Student: A cysteine sits in a helix at the binding site of this target, a DUF4325 domain-containing protein from Clostridium.

The target sequence is: MKEIKVRDILGTNFTPEDIIVLKQMMDSHIDDDVVLDFENFEQVSCSFFATLLVNLFFKKGREHVLSHLKVKNLTNTEAFKRVAYGTSIYKN

The starting minibinder is: SSEEASRVRERVLELFKEAIQKADKEKLRKIDKAFDEIFDKIEEAAEAGEDEEEFEELEEEFEEEIESL

Computed backbone of the complex, before any changes:
């Protein structure tokens, strides 16, 4: 299991290059479970999650990625649910 | 209709992914807002049991919004 504090990777002013590093870490560790920790983040956008996850879904399969992924300390779960499950009213 | 809602959500997500790759920060904010708003409408239409034509109209609405940005 790999726990990634998103703040530690992206800092306070992240760039597209910083998101690429986070994507590479997820790709490298997802098969052994990944926890993304959004501590100290407010309002994580749909565009952030799409940038992070959509290609990984195509490469490894949506169900596989989601079965190995946990998200914690996320204040706005709607954005994640829409990108991950296609609806904000998803019941797991 | 449930299959059409799913197809449209996936198409909207694909358009969104393409648009954010080319966007600067200001345009990205507008794209995010458009995506949130269209998904609100799609979810409301699915809950209301709207027909296939409604979902196709929502897909077109998003395409036009994104192209106008």
């Amino acid at each position: 299991m790999k726990e990634i504090k998103v703040r530690d990777i992206l800092g306070t002013n992240f760039t597209p290059e910083d998101i690429i590093v986070l994507k590479q870490m997820m790709d490298s560790h997802i098969d052994d479970d990944v926890v993304l920790d959004f501590e100290n983040f407010e309002q994580v956008s749909c565009s952030f999650f799409a940038t992070l996850l959509v290609n990984l879904f195509f490469k490894k399969g949506r169900e596989h990625v989601l079965s190995h992924l946990k998200v914690k300390n996320l204040t706005n779960t709607e954005a994640f649910k829409r990108v991950a499950y296609g609806t904000s009213i998803y019941k797991n | 209709s449930s299959e059409e809602a799913s197809r449209v959500r996936e198409r909207v997500l694909e358009l969104f992914k393409e648009a954010i790759q080319k966007a600067d920060k200001e345009k990205l904010r507008k794209i995010d807002k458009a995506f949130d708003e269209i998904f609100d409408k799609i979810e409301e239409a699915a809950e209301a049991g709207e027909d296939e034509e409604e979902f196709e109209e929502l897909e077109e609405e998003f395409e036009e919004e994104i192209e106008s940005l």

How do its two helices meet the site?

Tutor: Every structure and binding effect here is a computed prediction, not a measurement. The binder's Phe16 and Phe35 rest against that cysteine, Cys46. Its Asp32 hydrogen-bonds to target Ser47, and its Asp40 and Glu43 pair with target Arg82.

Student: Take the binder mutant p.Glu14Gln/p.Asp36Glu. Glu14 has no stable partner, and Asp36 grazes target Cys46 and Arg82.

Tutor: Predicted affinity falls sharply, and no reliable pose emerges. Such faint original contacts do not explain the loss.

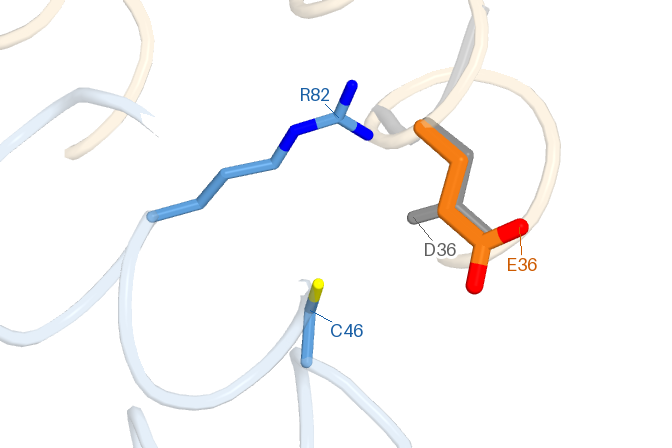
Position 36 in p.Asp36Glu near Cys46 and Arg82, with the old side chain gray, the new one orange and target residues blue. Here and below, any dashes link polar atoms that lie close in one sampled model; some don't hold up in repeat predictions, and the text doesn't count them.

Student: What about p.Leu28Ala/p.Phe35Ile? Leu28 leans on target Ser47, and Phe35 on Cys46.

Tutor: It is a much poorer predicted binder, with no dependable placement. Both side chains shrink, which may leave that target helix poorly covered.

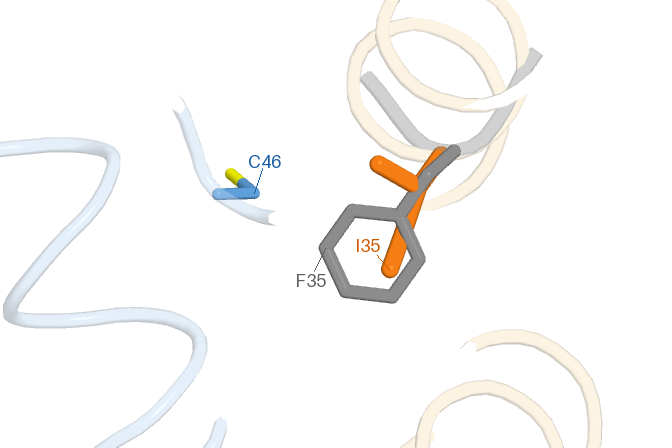
p.Phe35Ile beside target Cys46.

Student: In p.Glu14Met/p.Lys17Tyr, the unpartnered Glu14 changes along with Lys17, which touches target Val54 and hydrogen-bonds to Asn55.

Tutor: The modelled interface improves greatly, making this the running best. Met14 contacts target Val54 and Phe58, while Tyr17 covers Ala50 and Val54. Burying this nonpolar patch probably outweighs the lost hydrogen bond, though the two mutations share the credit. Binder Glu10 also gains a salt bridge to target Arg62.

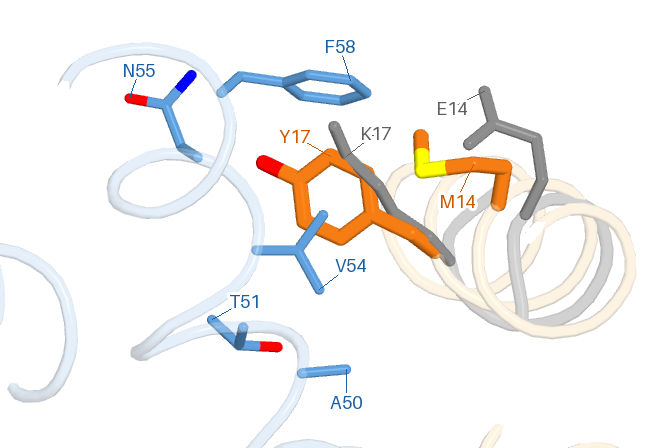
p.Lys17Tyr and p.Glu14Met with target Ala50, Val54, Asn55 and Phe58.

Student: On that background, consider p.Ile20Gln/p.Asp32Ile/p.Asp40Gln/p.Glu47Lys. Ile20 and Asp32 meet target Ser47, Asp40 pairs with Arg82, and Glu47 touches Ile89.

Tutor: The predicted effect is strongly negative. The binder shifts, Ile32 moves to target Pro16, and Gln40 and Lys47 have no steady partners. Losing polar anchors at both Ser47 and Arg82 is a plausible cause.

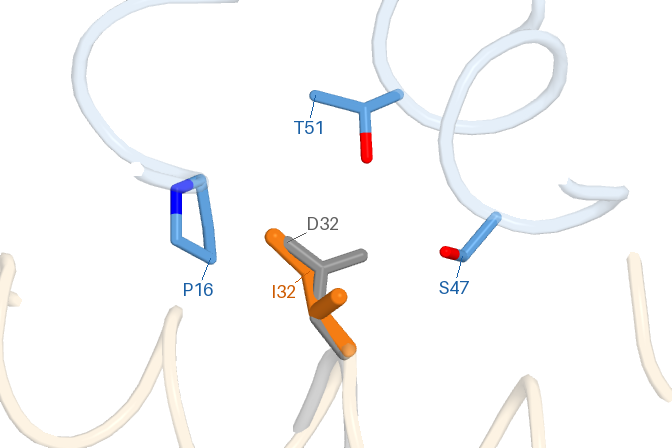
p.Asp32Ile near target Pro16, Ser47 and Thr51.

Student: Neither Ser2 nor Ile38 holds a lasting target contact. What does p.Ser2Arg/p.Ile38Thr do?

Tutor: It is predicted to be harmful. The new residues make no steady contact either, yet the pose moves and binder Phe16 leaves target Cys46 and Ser47. The effect may be indirect, perhaps through packing between the binder's helices.

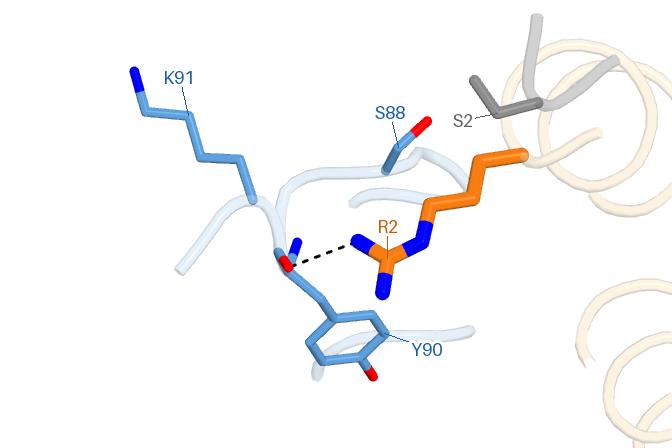
p.Ser2Arg with target Ser88, Tyr90 and Lys91.

Student: And p.Leu13Ala/p.Asp32Glu? Leu13 lies against target Val54 and Val83, while Asp32 bonds to the side chain and backbone of Ser47.

Tutor: The modelled interface deteriorates badly. In a displaced pose, Ala13 only brushes Val54 and Thr87, and Glu32 touches Ser47 without hydrogen bonds. Alanine seems too small for its spot, and glutamate may be too long despite keeping the charge.

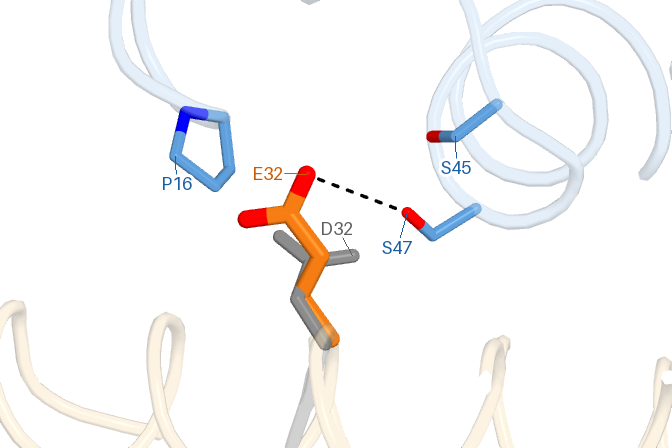
p.Asp32Glu near target Pro16, Ser45 and Ser47.

Student: Next comes p.Glu10Gln/p.Ile20Tyr/p.Phe39Gln/p.Glu43Gln. On the target, Glu10 pairs with Arg62, Ile20 touches Ser47, Phe39 covers Arg82 and Gly86, and Glu43 engages Arg82 and the Thr87 to Ile89 loop.

Tutor: Predicted affinity drops steeply, and the binder finds no convincing position. Neutral amides cannot form salt bridges, but the lost ring at 39 or added bulk at 20 could matter as much.

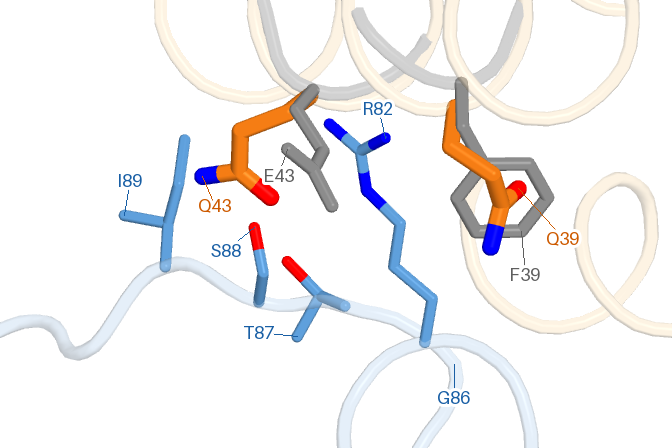
p.Glu43Gln and p.Phe39Gln by target Arg82 and the Gly86 to Ile89 loop.

Student: How does p.Ile20Phe/p.Glu47Trp fare? Ile20 sits against target Ser47, and Glu47 against Ile89.

Tutor: The predicted effect is very negative, with the docking left uncertain. A ring at 20 may crowd the target helix, although the tryptophan could also be responsible.

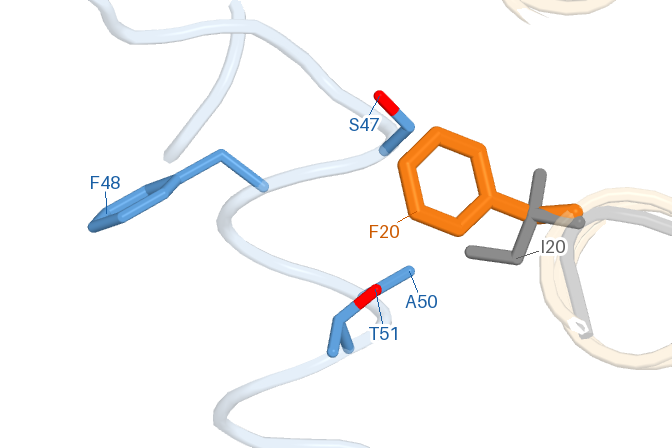
p.Ile20Phe beside target Ser47, Phe48, Ala50 and Thr51.

Student: Then there is p.Asp36Lys/p.Glu43Leu. Asp36 has a backbone hydrogen bond with target Arg82, and Glu43 bonds to Arg82 and Ser88.

Tutor: This is a far poorer predicted binder. Lys36 lies against Cys46 and Arg82, while Leu43 loses steady contact. Removing acids and placing a positive charge beside the arginine probably works against the pairing.

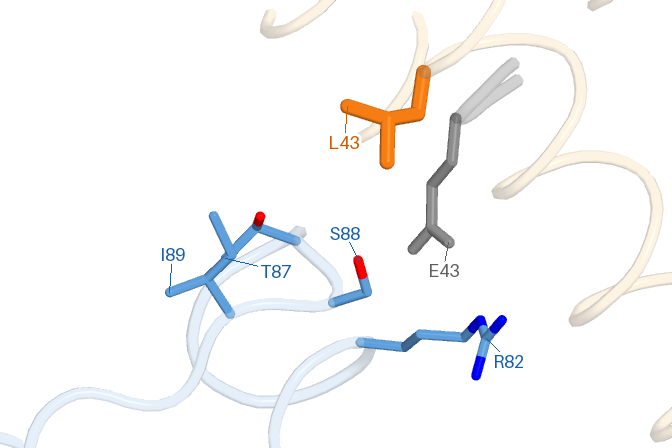
p.Glu43Leu near target Arg82, Thr87, Ser88 and Ile89.

Student: What of p.Arg9Tyr/p.Asp32Tyr/p.Phe35Tyr/p.Glu47Asn? Arg9 bonds to the backbone of target Gly86, Asp32 to Ser47, and the other two touch Cys46 and Ile89 respectively.

Tutor: The set is predicted to be very harmful, and no trustworthy pose results. A bulky ring replacing the short Asp32 is one suspect, but no mutation is isolated.

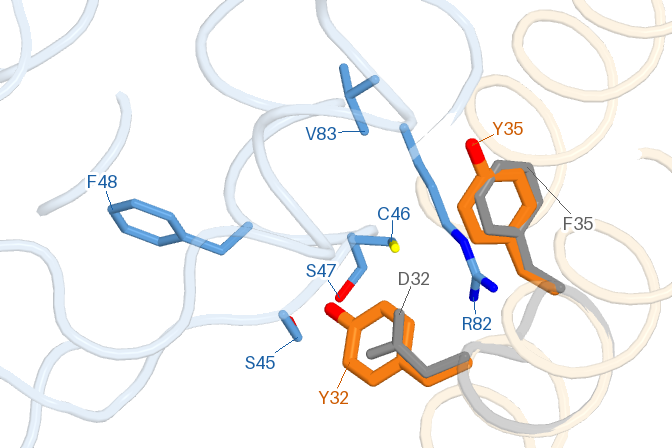
p.Asp32Tyr and p.Phe35Tyr near target Ser45, Cys46, Ser47 and Arg82.

Student: Consider p.Glu10Arg/p.Phe16Leu/p.Phe35Gly/p.Glu43Asp. The glutamates pair with target Arg62 and Arg82, and both phenylalanines contact Cys46.

Tutor: Predicted affinity falls a long way, leaving the binding mode unresolved. Cys46 loses its aromatic cover, glycine tends to weaken helices, and Arg10 may repel Arg62.

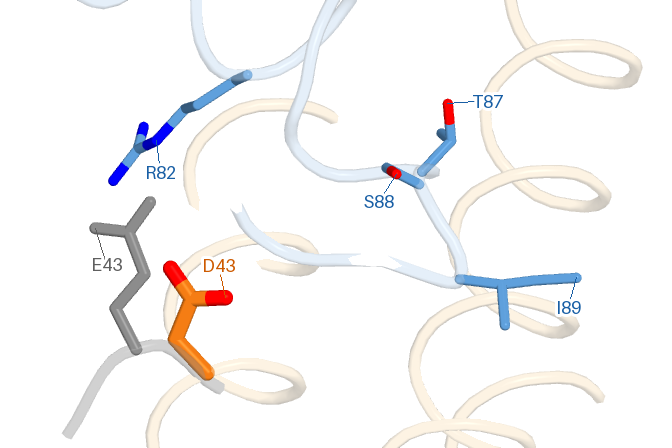
p.Glu43Asp with target Arg82, Thr87, Ser88 and Ile89.

Student: In p.Ser2Pro/p.Ile20Glu/p.Asp32Ser/p.Ile38Ser, Ile20 and Asp32 start out on target Ser47, and the other two have no regular partner.

Tutor: The modelled interface deteriorates. Glu20 finds a salt bridge with target Lys23, but Ser32 only skims Ser47, and binder Phe16 slips off Cys46 as the pose changes. The new ion pair apparently cannot make up for that.

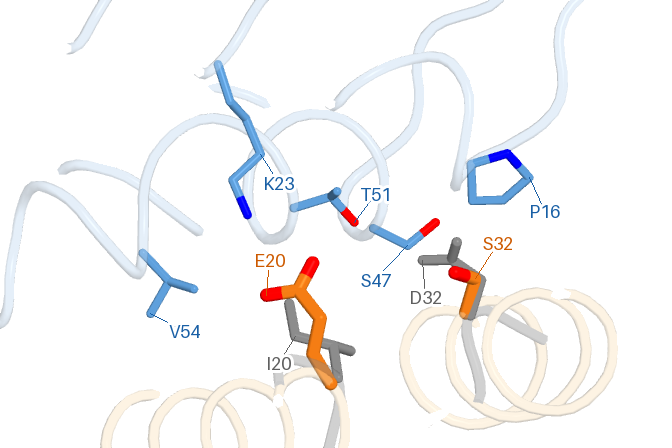
p.Ile20Glu and p.Asp32Ser near target Pro16, Lys23, Ser47 and Thr51.

Student: And p.Tyr17Thr/p.Glu43Leu? Tyr17 covers target Ala50 and Val54, while Glu43 holds Arg82 and the Ser88 loop.

Tutor: It is a poorer predicted binder. Thr17 keeps only Val54, and Leu43 touches Tyr90 instead, so reduced coverage and lost polar bonds may both contribute. The drop is milder than when Leu43 accompanies Lys36, which hints that the lysine carries its own cost.

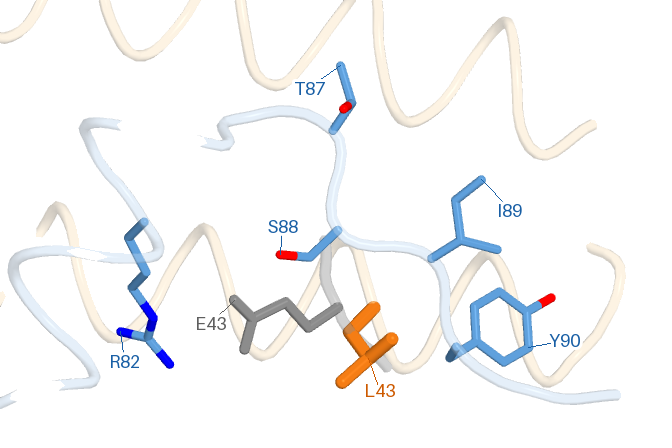
p.Glu43Leu among target Arg82, Ser88, Ile89 and Tyr90.

Student: Now p.Tyr17Phe/p.Leu28Phe/p.Asp32Gln/p.Glu43Asn. Tyr17 is on target Ala50 and Val54, Leu28 and Asp32 are on Ser47, and Glu43 bonds to Arg82 and Ser88.

Tutor: Predicted affinity falls heavily. The binder repositions, with Phe17 on target Val54 and Asn55, and Phe28 on Pro16 and Thr51. Gln32 and Asn43 still touch Ser47 and Arg82, but without the acids' bonds, which may let the pose drift.

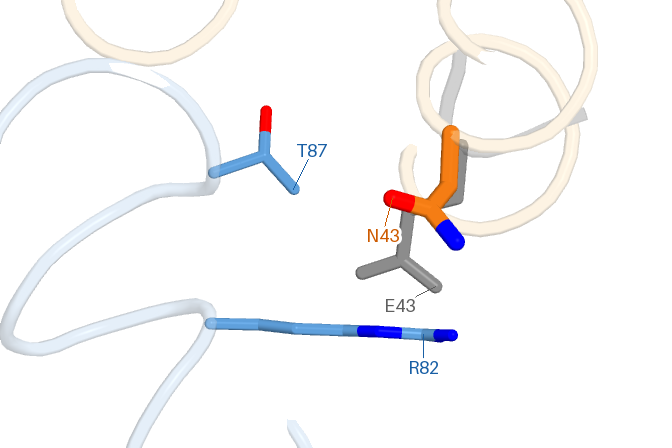
p.Glu43Asn beside target Arg82 and Thr87.

Student: What happens with p.Ile31Leu/p.Phe35Tyr/p.Phe39Tyr/p.Glu44Ala? Phe35 contacts target Cys46, Phe39 contacts Arg82 and Gly86, and Ile31 and Glu44 lack steady partners.

Tutor: The combination is predicted to be helpful and becomes the running best. Tyr35 stays on Cys46 and adds a hydrogen bond to the Arg82 backbone, Tyr39 rests on Arg82, and Leu31 and Ala44 stay unpartnered. The added bond is an attractive but unisolated explanation, and it suggests that Tyr35's companions may explain the earlier loss. Binder Glu43 gives up its salt bridge, so that link appears dispensable here.

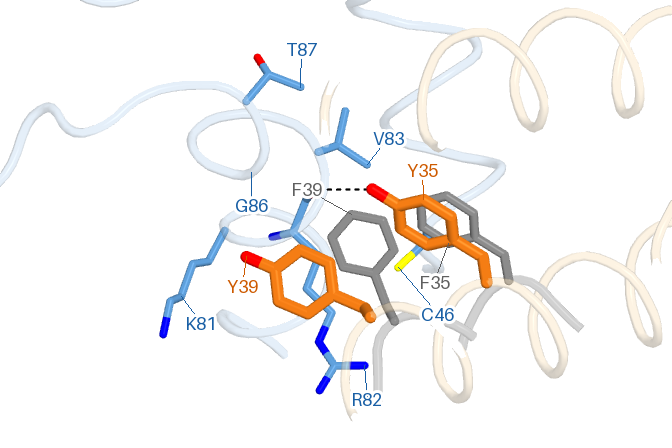
p.Phe39Tyr and p.Phe35Tyr with target Cys46, Arg82, Val83 and Gly86.

Student: From there, take p.Phe16Tyr/p.Asp32Ala. Phe16 spans target Cys46, Ser47 and Ala50, and Asp32 now bonds to both Ser45 and Ser47.

Tutor: The modelled interface deteriorates severely. Tyr16 hydrogen-bonds to target Thr51 in a shifted pose, while Ala32 hardly reaches Ser47. Alanine cannot replace the serine bonds, and the new hydroxyl may draw the ring away from Cys46.

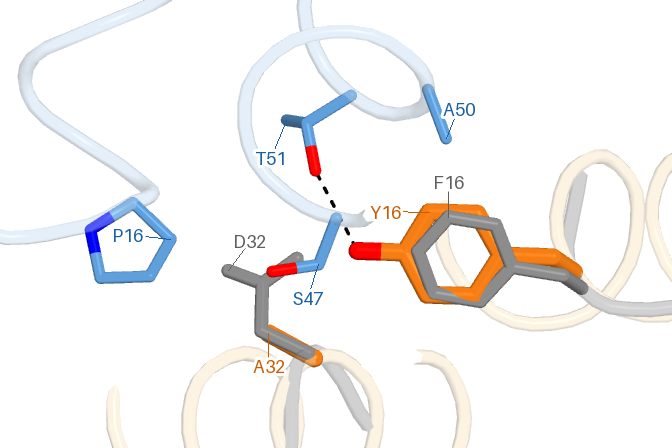
p.Phe16Tyr and p.Asp32Ala near target Pro16, Ser47, Ala50 and Thr51.

Student: What about p.Leu13Asp/p.Tyr39Phe/p.Asp40Gly/p.Glu43Tyr? Leu13 touches target Val54 and Val83, Tyr39 and Asp40 engage Arg82, and Glu43 is near the like-charged Glu78.

Tutor: The predicted effect is strongly negative. Asp13 pairs with target Arg62 but leaves Val83, Phe39 covers Arg82 and Gly86, Gly40 loses the salt bridge, and Tyr43 grazes Thr87. A charge against nonpolar surface and a missing acid at 40 are likely costs.

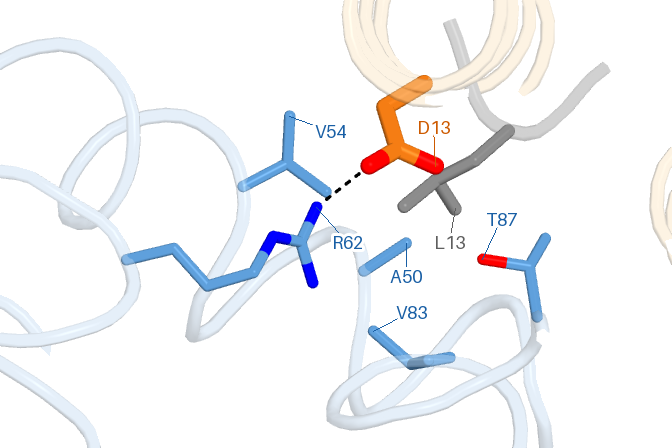
p.Leu13Asp among target Ala50, Val54, Arg62 and Val83.

Student: Which design comes out best overall?

Tutor: The one carrying p.Glu14Met/p.Lys17Tyr/p.Ile31Leu/p.Phe35Tyr/p.Phe39Tyr/p.Glu44Ala, a far better predicted binder than the start, with a confidently modelled interface.

Its sequence is: SSEEASRVRERVLMLFYEAIQKADKEKLRKLDKAYDEIYDKIEAAAEAGEDEEEFEELEEEFEEEIESL

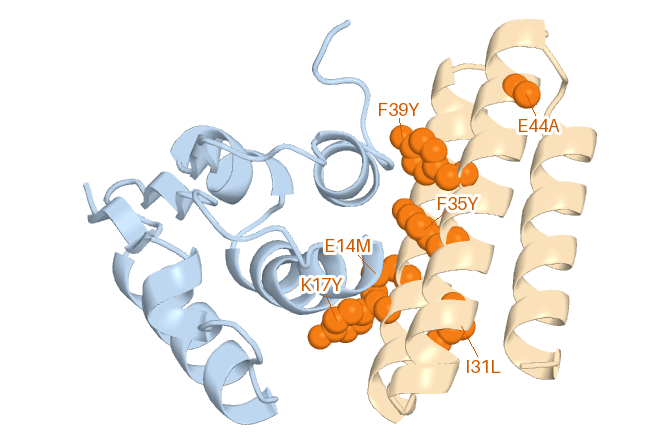
The final complex, with the target pale blue, the binder pale orange and side chains that differ from the start as orange spheres.

Student: So what does this target want from a binder?

Tutor: Mutations always come in groups here, so single positions are inferences. On the first helix, the predictions favor nonpolar and aromatic side chains: Leu13, Met14 and Tyr17 around target Val54, with Phe16 and Ile20 over Ser47 and Ala50. Binder Arg9 adds a bond to the backbone of target Gly86.

On the second helix, they favor the short acid Asp32 at target Ser45 and Ser47, since every mutant replacing it is a poorer predicted binder. Target Arg82 suits tyrosines at 35 and 39, with acids at 36 and 40.

The predictions disfavor shrinking or charging position 13, bulky or polar residues at 20, removing the rings around target Cys46, and positive charge beside Arg82. A new salt bridge or hydrogen bond does not appear to pay when it comes with the loss of this core packing.